Client: What is the target?

Consultant: A DUF4357 domain-containing protein from Micrococcaceae, possibly just one domain of it. The site is an arginine-rich patch of strands and loops.

Client: The target sequence is: MNESSPAKGTTYYFRHRSCEMEGRLVGEQMLVAARSSARAAARPGAPETILSRRDRLISDGVAEVLGDRFVLKQDHIFTGPGLAVDLMNGGHVREPLKLWRDADGTSLHDIRTNE

The starting nanobody is: QVQLVESGGGLVQPGGSLRLSCAASGSISSINAMGWYRQAPGKQRELVAHITRLGFTNYADSVKGRFTISRDNAKNTVYLQMNSLKPEDTAVYYCNEAEVDWDGDFNYVVIGYRSWGQGTQVTVSS

Co-folded model of the target and the binder:
């Protein structure tokens, strides 16, 4: 078993407008923590694919709408940190990897551009 | 609508401690921030501390290092542990529910106050 198992990675935070998320990289995927949330209304002009995938998360019991918030009920693995932003924010965010930051303020963009 | 009830206030000597509680009812899981504010006689209400859904905290400079805000999601309760109390801390303390908007970093602004408690008196007097 690898000592650097996916469960021990650096924690990143995404805090933009109404969106507050906590997550960790699992390979190229993004594990986003339960209780992460954003405003329930998707952003104006959100693509239909985002709307339908948010609906799927609700119908699968992974997320729910509580008041005016879209809330993860459980930890959930997204294909990547960008998709996690699109779905949780309810619309596209420009350069989302610059906004996924660790506790020291270092972004995913900074880490990837320094390799 | 969330209802908020503060408790734990009282009279204490300088240097003493108190722990305030704010019990919430209703759909607390819809709240993105909870805060403590205080108002002394003849002064405007001022922020003491905030805590967000995921536990990010912010404190007024005047209380940093002395006060700690915390959240017990299972009990729908927010606490304010107040240590090293000073006469200047004398005020009515209010718990509130607030909506915040992040600036893309570690800062945010309050864009709405949704619910306020009735307040609990804290008096620090020798």
């Amino acid at each position: 078993m690898n000592e650097s198992s996916p469960a021990k990675g650096t924690t990143y935070y995404f805090r933009h407008r109404s969106c507050e998320m906590e997550g960790r990289l699992v390979g190229e995927q993004m594990l986003v923590a339960a209780r992460s949330s954003a405003r329930a209304a998707a952003r104006p002009g959100a693509p239909e694919t985002i709307l339908s995938r948010r609906d799927r998360l609700i119908s699968d019991g992974v997320a729910e709408v509580l008041g005016d918030r879209f809330v993860l009920k459980q930890d959930h693995i997204f294909t990547g940190p960008g998709l996690a932003v699109d779905l949780m924010n309810g619309g596209h965010v420009r350069e989302p990897l610059k906004l996924w930051r660790d506790a020291d303020g270092t972004s995913l963009h900074d880490i990837r551009t320094n390799e | 609508q969330v209802q908020l009830v503060e408790s734990g206030g009282g009279l204490v000597q300088p240097g003493g401690s108190l722990r305030l509680s704010c019990a919430a009812s209703g759909s607390i899981s819809s709240i993105n921030a909870m805060g403590w504010y205080r108002q002394a006689p003849g002064k405007q209400r001022e922020l003491v501390a905030h805590i967000t859904r995921l536990g990010f905290t912010n404190y007024a400079d005047s209380v940093k290092g002395r006060f700690t805000i915390s959240r017990d999601n299972a009990k729908n309760t927010v606490y304010l542990q107040m240590n090293s109390l000073k006469p200047e801390d004398t005020a009515v303390y209010y718990c509130n529910e607030a909506e915040v908007d992040w600036d893309g970093d570690f800062n945010y602004v309050v864009i709405g106050y949704r619910s306020w408690g009735q307040g609990t008196q804290v008096t620090v007097s020798s």

How should I read your answers?

Consultant: All structures and outcomes are computed, so experiments might tell a different story. Numbering runs sequentially along each chain, without an antibody scheme. Swaps are always in the binder, and each mutant is built on and compared with the incumbent, the best design so far.

Client: Take S29E in CDR1 with D105W in CDR3. The old residues only graze the target, S29 at L66 and D105 at R15 and R101.

Consultant: The pair is predicted to strengthen binding and becomes the incumbent. E29 forms a salt bridge with target R35. W105 makes a backbone hydrogen bond to target R15 and covers the target loop from R101 to G105. Charge pairing and the broad ring could both help.

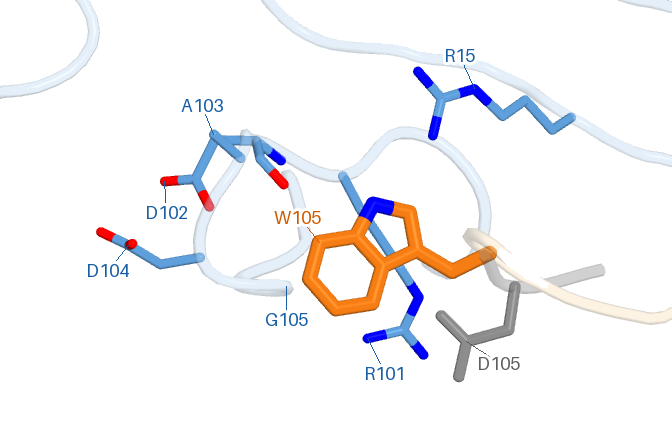
D105W beside target R15 and R101 through G105, with the old side chain gray, the new one orange and the target blue. The close-ups each come from a single predicted structure, whose polar contacts are dashed; the discussion ignores those that don't recur across predictions.

Client: What about N32K and L54F? N32 in CDR1 brushes target R69, while L54 in CDR2 rests against target E20, M21, R35 and S36.

Consultant: The predicted effect is strongly negative, with no reliable binding position. Lysine near an arginine may be repelled, though neither swap is isolated.

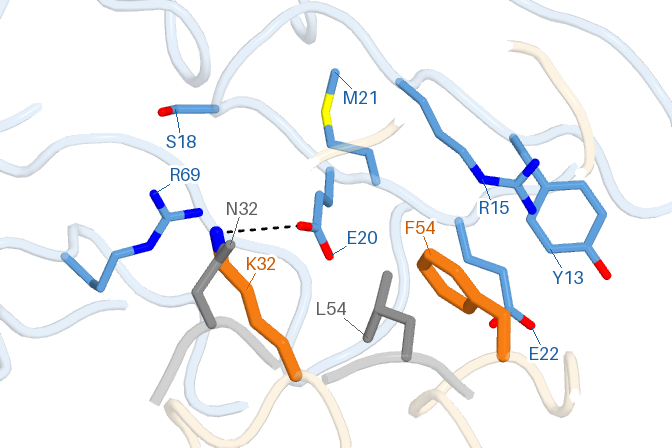
L54F and N32K with target Y13, R15, S18, E20, M21, E22 and R69.

Client: And E29Q, F56Y, D101W and W105R? E29 pairs with target R35 and D101 with target R17; F56 leans on target R15, and W105 covers the target's R101 loop.

Consultant: They are predicted to destabilize the complex severely, leaving its geometry uncertain. Removing acids and adding arginine probably suits this basic surface poorly.

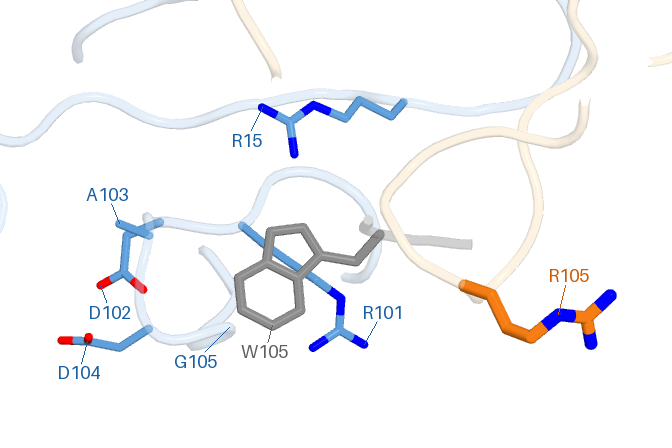
W105R laid onto the earlier pose, with target R15 and R101 through G105.

Client: What does D101N do alone? That CDR3 aspartate lies against target R17 and forms a salt bridge with it.

Consultant: It is predicted to weaken binding sharply, and no dependable arrangement emerges. Asparagine keeps the size but drops the charge, so charge may matter in this incumbent.

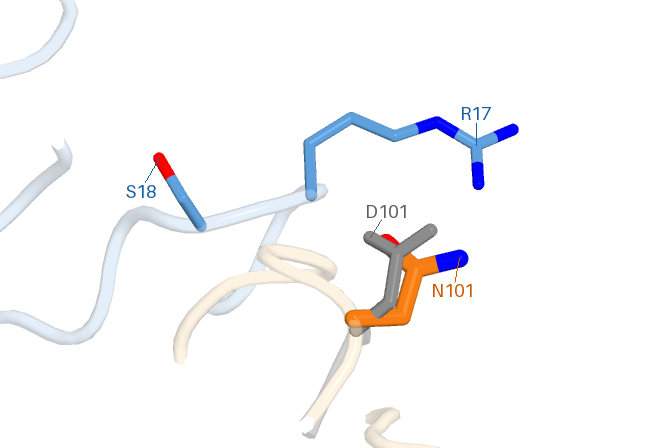
D101N laid onto the earlier pose, near target R17 and S18.

Client: Consider N32L, L54P, D101Q and R114Y. The old residues meet the target at R69 (lightly), the patch around M21, R17 and D68, respectively.

Consultant: The predicted effect is heavily negative, without a trustworthy placement. Proline may distort CDR2, and the salt bridges from D101 and R114 cannot survive, so several causes are plausible.

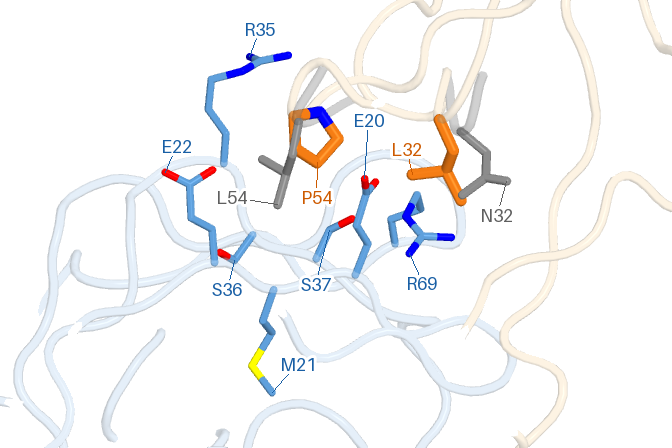
L54P and N32L laid onto the earlier pose, with target E20, M21, E22, R35, S36, S37 and R69.

Client: How about R53F in CDR2? R53 hydrogen-bonds to target S37 and the R35 backbone and touches V71, but sits near the target's positive R35 and R69.

Consultant: This mutant is predicted to weaken binding greatly. F53 contacts target R35, S37 and V71 without those hydrogen bonds. Perhaps a rigid ring fits too poorly here to compensate.

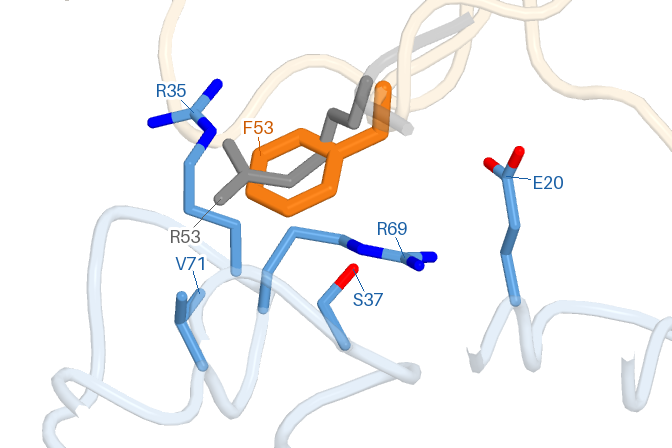
R53F among target E20, R35, S37, R69 and V71.

Client: And D101G with W102F? D101 pairs with target R17. W102 lies across target R15, H16, R17 and E20, bonding backbone to backbone with R17.

Consultant: Together they are predicted to destabilize the complex badly, and its structure is unresolved. A more flexible loop and a smaller ring could each loosen CDR3.

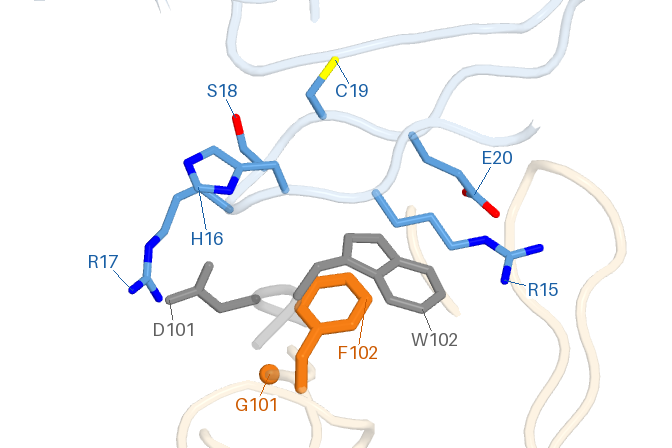
W102F and D101G laid onto the earlier pose, along target R15 through E20.

Client: What of V100I, where the CDR3 valine hardly reaches target R17?

Consultant: The predicted effect is positive, making this the incumbent. I100 is just as peripheral. Binder F106 gains contact with target R15, while D101's salt bridge and W105's backbone hydrogen bond disappear. The contacts don't explain the gain.

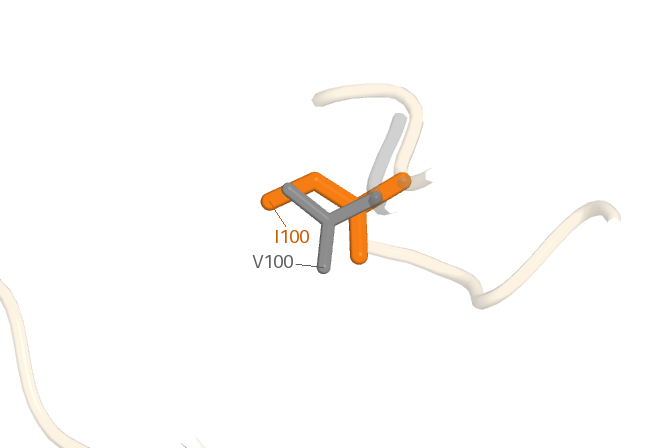
V100I, with no target residue close enough to draw.

Client: Now E29S, R53I, L54F and F106R. E29 pairs with target R35, R53 hydrogen-bonds to target R35 and S37, L54 occupies the patch around target M21, and F106 touches target R15.

Consultant: This combination is predicted to stabilize the complex and takes over as incumbent. F54 spreads across target Y13, E20, M21, E22, A33, R35 and S36, and I53 meets target E20 and R35. S29 and R106 make only glancing contact. Binder D101 gains a salt bridge with target R39, while W105 reaches target Y13 and regains its bond to R15.

Broader packing and less repulsion at position 53 may outweigh the lost polar contacts, but no swap can claim the credit. L54F also appeared with N32K, so its surroundings seem to matter.

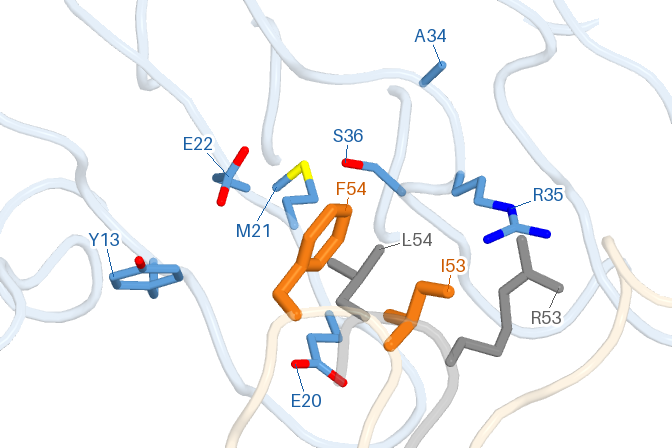
L54F and R53I with target Y13, E20, M21, E22, A34, R35 and S36.

Client: What happens with G104Y? This CDR3 glycine skims target R15.

Consultant: It is predicted to weaken binding. Y104 only brushes target R101, while binder F56 loses target R15 and binder D101 loses target S18 and R39. Glycine may permit a loop shape that tyrosine disturbs.

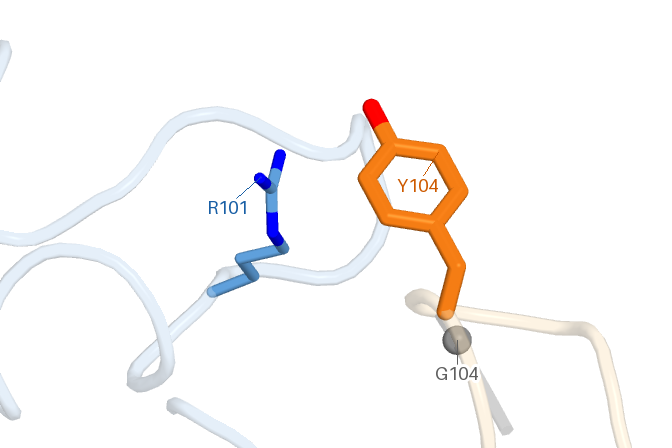
G104Y near target R101.

Client: And D101W with W105Q? D101 now bridges target R17 and R39 and bonds to the S18 backbone. W105 contacts target Y13, R15, R101 and G105.

Consultant: The predicted effect is about neutral, so the incumbent stays. W101 lies against target R17, S18 and R39, Q105 has no lasting contact, and binder F54 gains a backbone hydrogen bond to target R15. New packing may offset the losses, so the acid at 101 is not always essential.

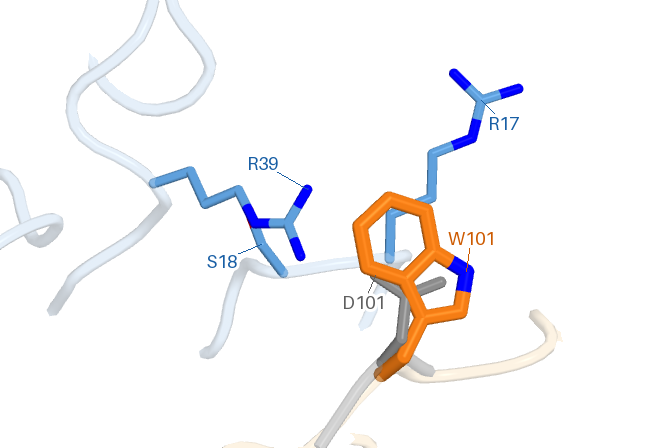
D101W with target R17, S18 and R39.

Client: What about S29G, where serine lightly touches target L66 and V71?

Consultant: Predicted binding is essentially unchanged, and the incumbent keeps serine. G29 grazes the same residues plus target R35, and binder D103 loses its salt bridge with target R17. The serine side chain probably contributes little.

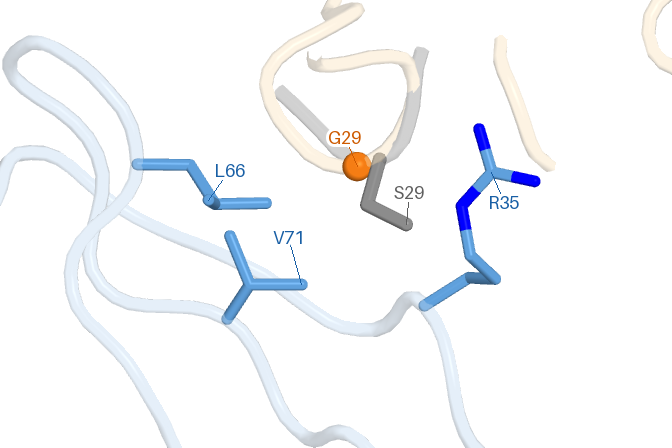
S29G near target R35, L66 and V71.

Client: And F54Y? The phenylalanine nestles among target Y13, E20 to E22, A33, R35 and S36.

Consultant: It is predicted to destabilize the complex drastically, with no credible docking. The added hydroxyl may lack room, or be buried without a partner.

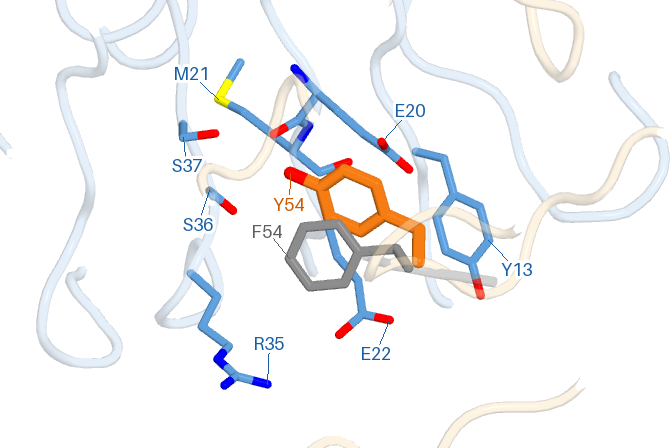
F54Y laid onto the earlier pose, with target Y13, E20, M21, E22, R35, S36 and S37.

Client: Take T52K, F56W, W102Q and W105R. T52 in CDR2 hydrogen-bonds to target E20, and the aromatics all contact target R15, among other residues.

Consultant: The predicted effect is strongly negative, and the binder's position is uncertain. Trading away tryptophans while adding positive charge near target arginines is a plausible cause.

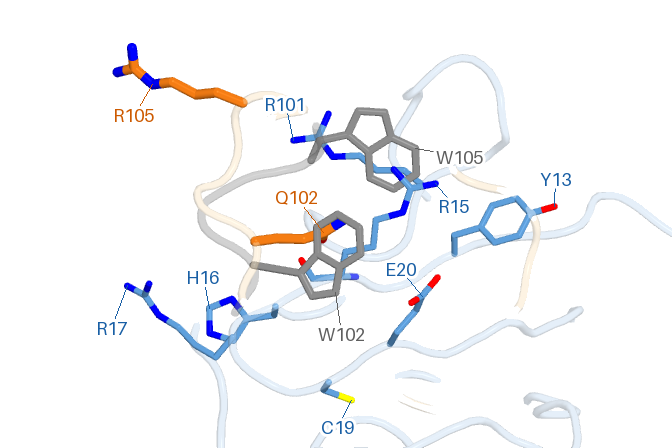
W102Q and W105R laid onto the earlier pose, with target Y13, R15, H16, R17, C19, E20 and R101.

Client: What about S30F, N32H, I53P and F56N? In order, the old residues rest on target L66, R69, E20 with R35, and R15.

Consultant: They are predicted to weaken binding substantially. F30 makes a backbone hydrogen bond to target R35 and H32 keeps target R69, but P53 retains only target E20 and N56 scarcely reaches target R15. Binder D101 also loses target S18 and R39. Thinner CDR2 packing may be responsible.

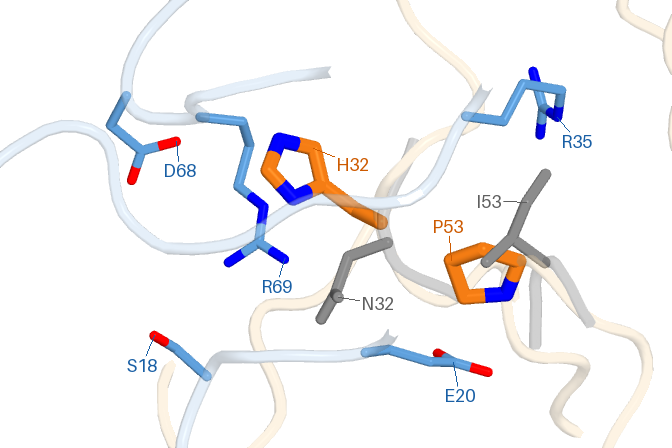
I53P and N32H with target S18, E20, R35, D68 and R69.

Client: Which design comes out best?

Consultant: The incumbent carrying R53I, L54F, V100I, D105W and F106R, with position 29 back to serine. It is predicted to bind far better than the start, with a confidently modelled interface.

Its sequence is: QVQLVESGGGLVQPGGSLRLSCAASGSISSINAMGWYRQAPGKQRELVAHITIFGFTNYADSVKGRFTISRDNAKNTVYLQMNSLKPEDTAVYYCNEAEIDWDGWRNYVVIGYRSWGQGTQVTVSS

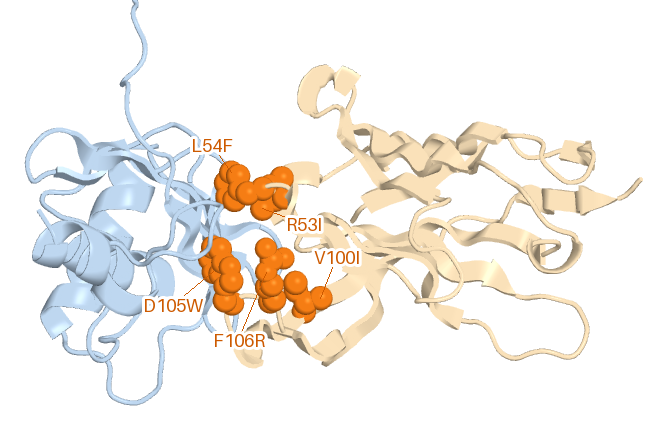
The final complex, target pale blue and binder pale orange, with side chains that differ from the start as orange spheres.

Client: So what does this target want from a binder?

Consultant: The predictions favor hydrophobic packing from CDR2: phenylalanine at 54 over target M21, with I53 beside it and F56 on target R15. In CDR3 they favor W102 along target R15 to R17, W105 toward the target's R101 loop, and glycine at 104. Polar support comes from binder D101 facing target R17 and R39, T52 facing target E20, and R114 facing target D68. Several of these preferences rest on combined swaps.

Position 29 is tolerant, and tryptophan at 101 is accommodated alongside Q105. The predictions argue against tyrosine at 54 or 104, phenylalanine at 53 and asparagine at 101, and more tentatively against proline in CDR2 or extra positive charge at 32, 52 or 105.